Engineer: The target is the colicin E1 immunity protein of Escherichia coli, and the site is a mostly helical, largely hydrophobic surface.

Target: MSLRYYIKNILFGLYCTLIYIYLITKNSEGYYFLVSDKMLYAIVISTILCPYSKYAIEYIAFNFIKKDFFERRKNLNNAPVAKLNLFMLYNLLCLVLAIPFGLLGLFISIKNN

Starting binder: SPLEPELADLIKKTEEVAKELAEKEKEYKENPSEEVEEEVFHLALIHNMNIITILTYIVVILHQRYRAAIHAHN

The predicted pose of the binder on its target:
């Protein structure tokens, strides 16, 4: 897994993390609640692991459904809004599943080195 | 707690963007051009970013209500 791939795929999680921090800080009279917020730790860890979860999902997909998936993608080339919507959904799912699939992706990344 | 009025305003703004997007998508289908295609893409991008922001607001508000419910029980 390359550094360019990691940077490209961490941006969605960073956006979500920054909005969460903004809303918590805005609604709180002190910043010390950030240290004790378990949900913040979960979002940050998920953001860090999100590029690895994408790597794992793509690794599995290319091994098992590559042939059928390629035949179906022709219609998406003419639908940029549909591509954008699928991009958002894919990123959201990867972020939600980042901890289990990110650890798997990290293992795959280490093994292939 | 000012987050709920902000969420309502954001939902309203996002509905307006969704209407503009639908109108531009219709215009593109009837009269395709690079200029209209770029406008459709920009509206779709704004709409997607607004949806992500709305979801984050909902998570924060639900978390605050859950914590308030726990403290009220004590």

Analyst: None of these binders has been made or assayed; structures and outcomes alike are computed. On the binder's second helix, N48 hydrogen-bonds to target N85 and rests against L84 and M88, while I52 sits among target F12, Y15 and M88. On its first helix, E6 forms a salt bridge with target K26.

Engineer: Do the binder mutations A44F and N48V reduce binding?

Analyst: Yes, they reduce predicted binding. The small A44 lay against target V81, where phenylalanine may crowd, and valine cannot supply N48's hydrogen bond. This candidate has no reliable pose, so both explanations are tentative.

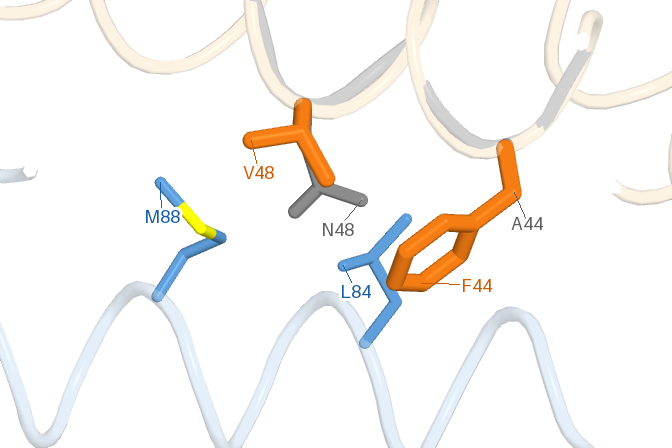
N48V and A44F near target L84 and M88, with the old binder overlaid on the new pose, old side chains gray, new ones orange and target residues blue. Dashes in these pictures mark polar contacts in a single prediction; the text follows the consensus of the predictions, so the two can differ.

Engineer: Is binding diminished with L45I, N48G and I52F?

Analyst: Yes, it is predicted to be diminished. L45 only grazed target L84, but glycine removes N48's side chain and may loosen the helix, while phenylalanine adds bulk where I52 fitted. The new contacts are uncertain.

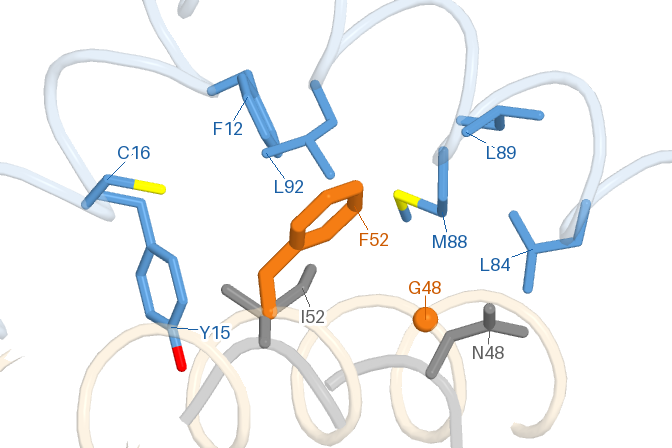
I52F and N48G near target F12, Y15, L84 and M88.

Engineer: Would swapping in M49F and V59I be an upgrade?

Analyst: No, more of a wash in the predictions. M49 leaned on target Y15, and V59 brushed target M39. Both positions stay hydrophobic, which may explain the tolerance, though their new placement is unclear.

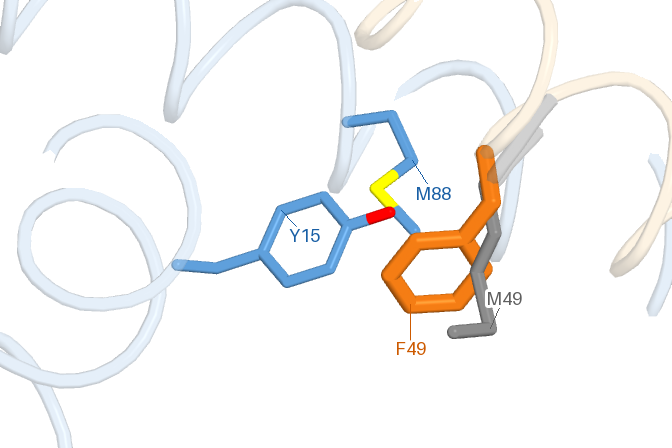
M49F beside target Y15 and M88.

Engineer: What's the verdict on I52F with Y57W?

Analyst: Unfavourable, with weaker predicted binding. Both enlarge side chains already in contact, I52 with the patch around target F12 and Y57 with target L23. Crowding is plausible, but no dependable pose confirms it.

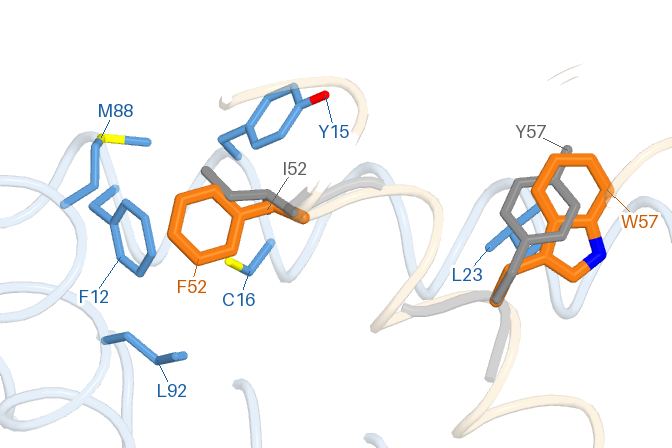
I52F and Y57W with target F12, Y15, L23 and M88.

Engineer: Suppose E6D and T53L were introduced. What would happen?

Analyst: Probably little change in computed binding. The shorter aspartate keeps the salt bridge to target K26. Leucine retains T53's contact with target I19 but loses its hydrogen bond to target Y15, perhaps an even trade for more hydrophobic surface.

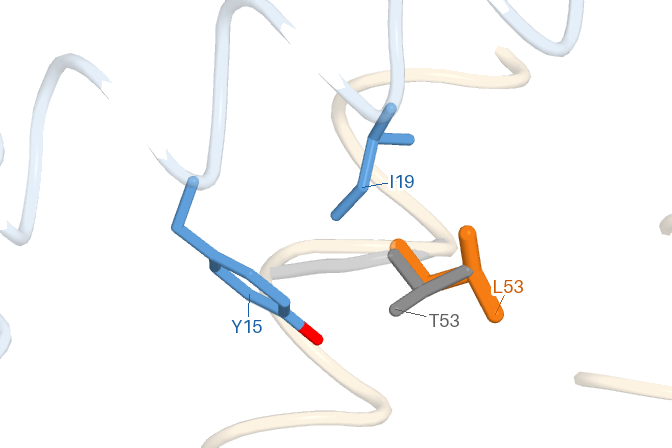
T53L beside target Y15 and I19.

Engineer: Do L45M and N48H reduce binding?

Analyst: Yes, the predictions show a slight reduction. L45 had little contact with target L84 to lose. Histidine can form hydrogen bonds, but its ring may not meet target N85 as asparagine did; the new geometry is unresolved.

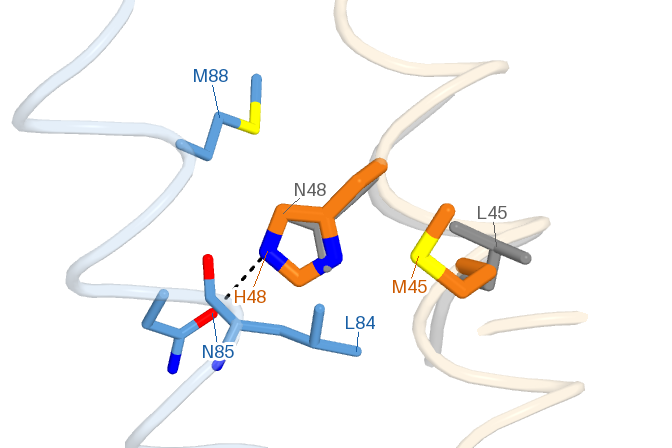
N48H and L45M near target L84, N85 and M88.

Engineer: Is binding diminished in the candidate with E25K, F41Y and I52M?

Analyst: Yes, modelled binding is diminished. E25 and F41 merely skimmed target V81 and L84, respectively. That makes replacing the well-packed I52 with flexible methionine a suspect, although the mutations are not separated and the pose is doubtful.

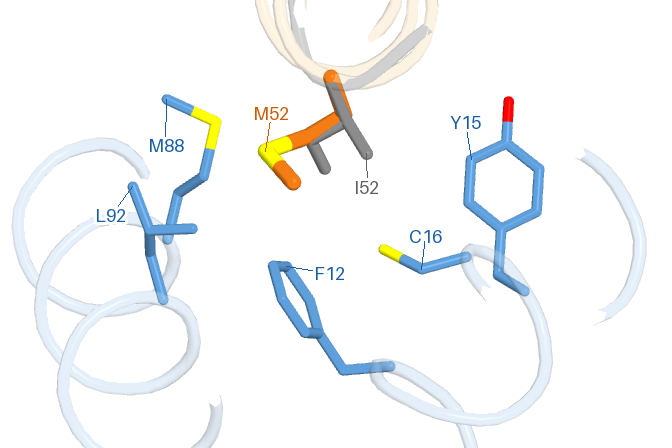
I52M among target F12, Y15, C16, M88 and L92.

Engineer: Suppose someone swapped in N48Q and Y57V. An upgrade?

Analyst: No, a predicted downgrade. Glutamine's longer reach may misplace the amide that met target N85, and valine may fall short of target L23, though neither can be placed confidently. The starting binder remains the best design so far.

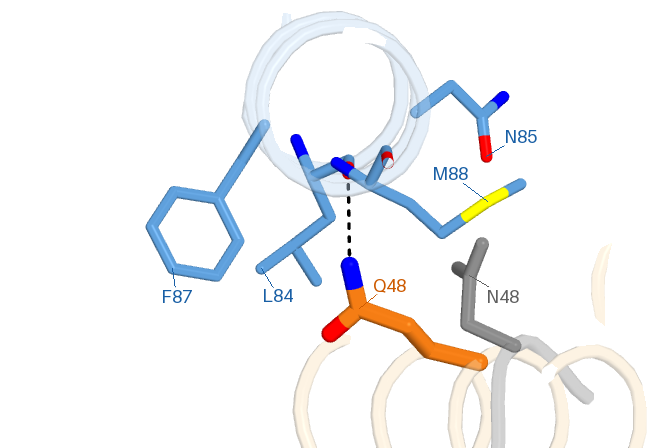
N48Q near target L84, N85, F87 and M88.

Engineer: What's the verdict on Y28L with T53I?

Analyst: Favourable: predicted binding improves, and both mutations carry forward. Binder position 28, on the first helix, makes no lasting target contact either way. I53 still meets target I19, and although threonine's hydrogen bond disappears, target Y15 now bonds to the backbone of binder M49. Isoleucine branches close to the backbone like threonine, so it may fit better than leucine, but Y28L could also contribute.

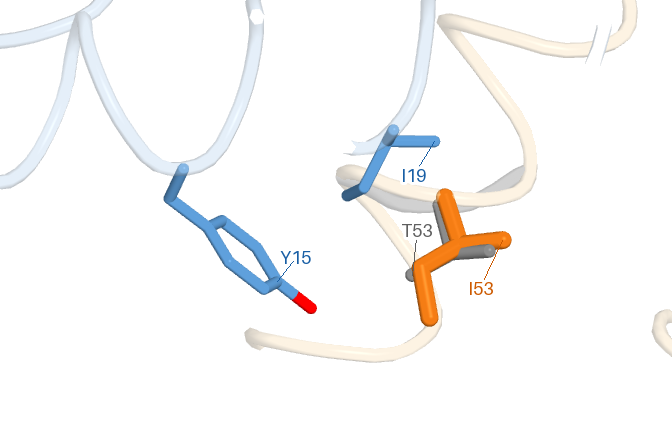
T53I beside target Y15 and I19.

Engineer: What would happen if I52L and Q64T were added?

Analyst: Expected binding would hardly change from the best design so far, so neither stays. Leucine keeps target F12 and M88 while exchanging Y15 for C16. T64 hydrogen-bonds to target N27, which Q64 scarcely reached. Binder S1 and L3 gain contacts too, but M49 loses its hold on target Y15, so gains and losses may cancel.

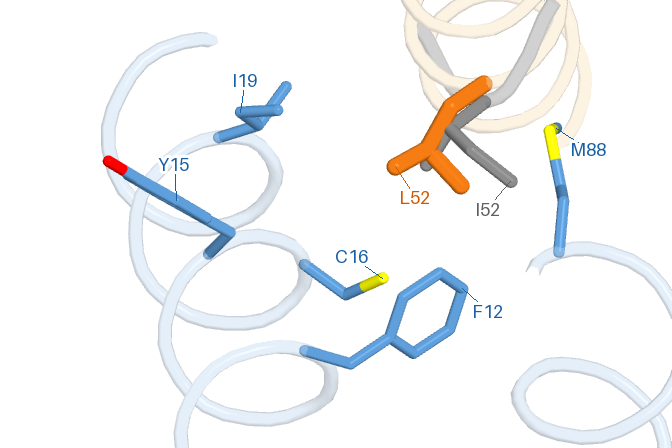
I52L among target F12, Y15, C16, I19 and M88.

Engineer: Do E20K and T56I reduce binding?

Analyst: No, they slightly increase predicted binding, giving the best design so far. Binder position 20 stays off the interface. Isoleucine at 56 keeps threonine's contacts with target I19 and Y20 and trades L23 for C16. A wholly nonpolar side chain plausibly suits that surface, though its effect is not isolated.

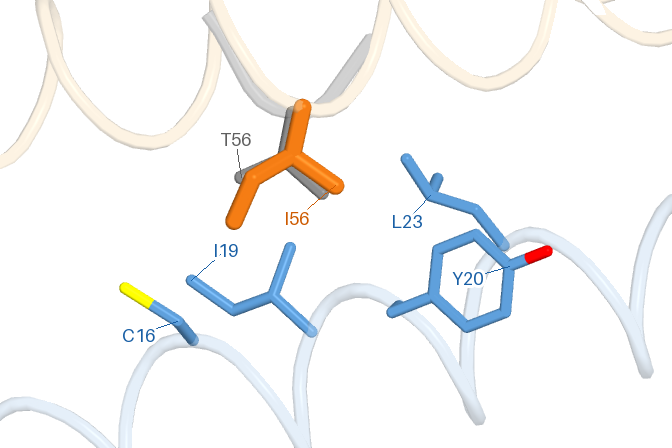
T56I with target C16, I19, Y20 and L23.

Engineer: Is binding diminished with E16A and A22E?

Analyst: No, it is predicted to be about the same. Neither first-helix position engages the target consistently, before or after, and the pair is not retained.

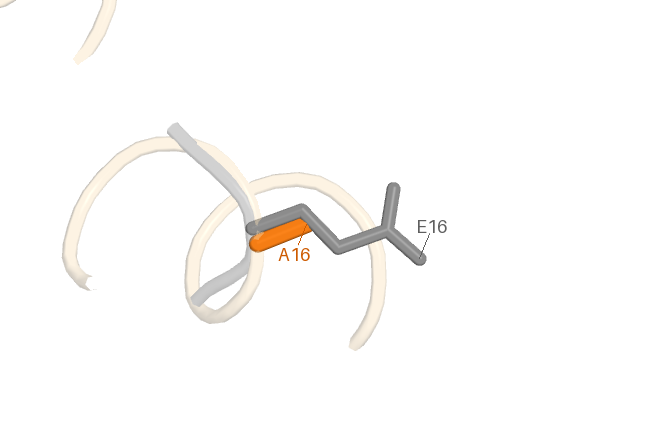
E16A, with no target residue close enough to show.

Engineer: Would K13E, A18G and R65A be an upgrade?

Analyst: No, computed binding is level, and they are left behind. None of these positions has a stable target contact in either form. Elsewhere, binder H63 gains a hydrogen bond to target D37 and contact with M39, while binder V60 loses target I24.

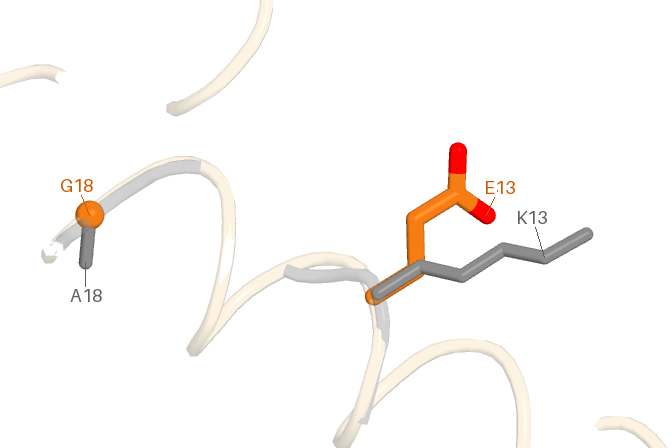
K13E and A18G, with no target residue near enough to draw.

Engineer: What's the verdict on L10F, E16A and K19I?

Analyst: Favourable: modelled binding improves, and all three are kept. Old and new side chains alike lack persistent target contacts. Binder H63 again gains target D37 and M39, but that happened in the previous candidate without benefit, so the contacts do not explain the result. An effect on the binder's own helix packing is possible.

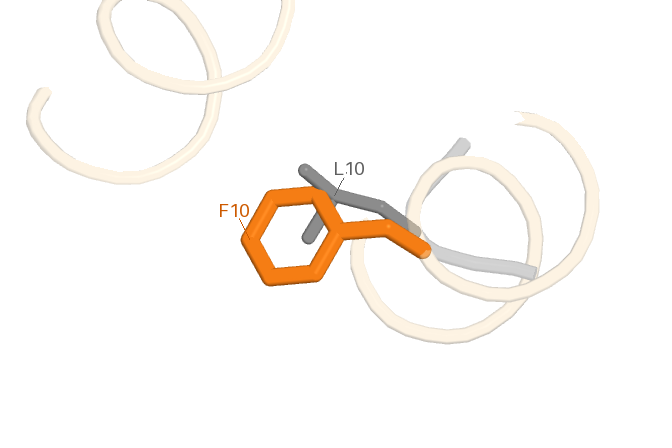
L10F, with no target residue within drawing range.

Engineer: Suppose V40F and I52M were introduced. What would happen?

Analyst: Binding would be expected to weaken, so both are dropped. F40 settles against target V81, which valine only brushed. M52 keeps target F12 but exchanges Y15 for L92, and binder I53 also loses target Y15. Poorer packing around that tyrosine may outweigh the gains.

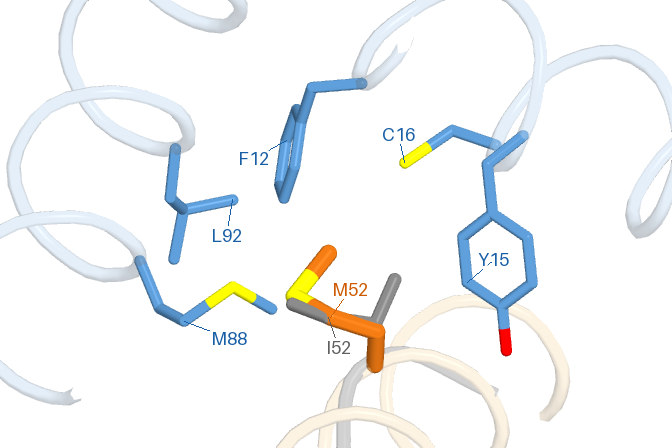
I52M with target F12, Y15, C16, M88 and L92.

Engineer: Which design is best overall?

Analyst: The one carrying L10F, E16A, K19I, E20K, Y28L, T53I and T56I. Its predicted binding is far better than the starting binder's, with moderate confidence in the interface.

Sequence: SPLEPELADFIKKTEAVAIKLAEKEKELKENPSEEVEEEVFHLALIHNMNIIIILIYIVVILHQRYRAAIHAHN

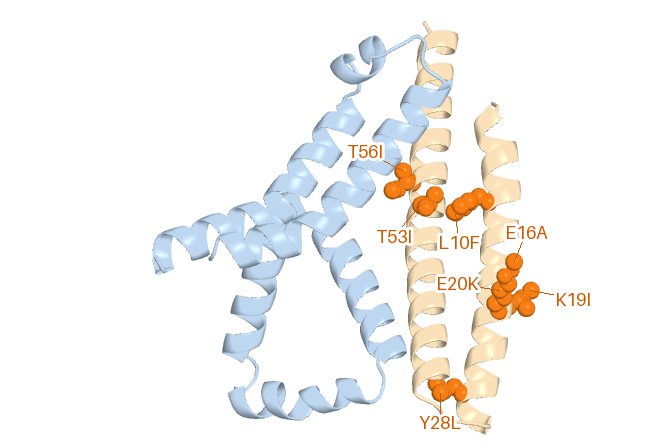
The final complex, with the target pale blue, the binder pale orange and side chains that differ from the start as orange spheres.

Engineer: So what does this target want from a binder?

Analyst: The predictions favour a hydrophobic helical face, with isoleucines at 52, 53 and 56 covering target F12, Y15, C16, I19 and Y20. Binder F41, A44, L45, M49, Y57 and V60 extend that face. Polar partners complete it: binder N48 with target N85, an acidic residue at 6 with target K26, and binder H63 with target D37.

They disfavour replacing N48, or putting phenylalanine or methionine at 52, where leucine appears tolerated. Both candidates replacing Y57 also fare worse. These mutations all come with others, so each individual preference is an inference.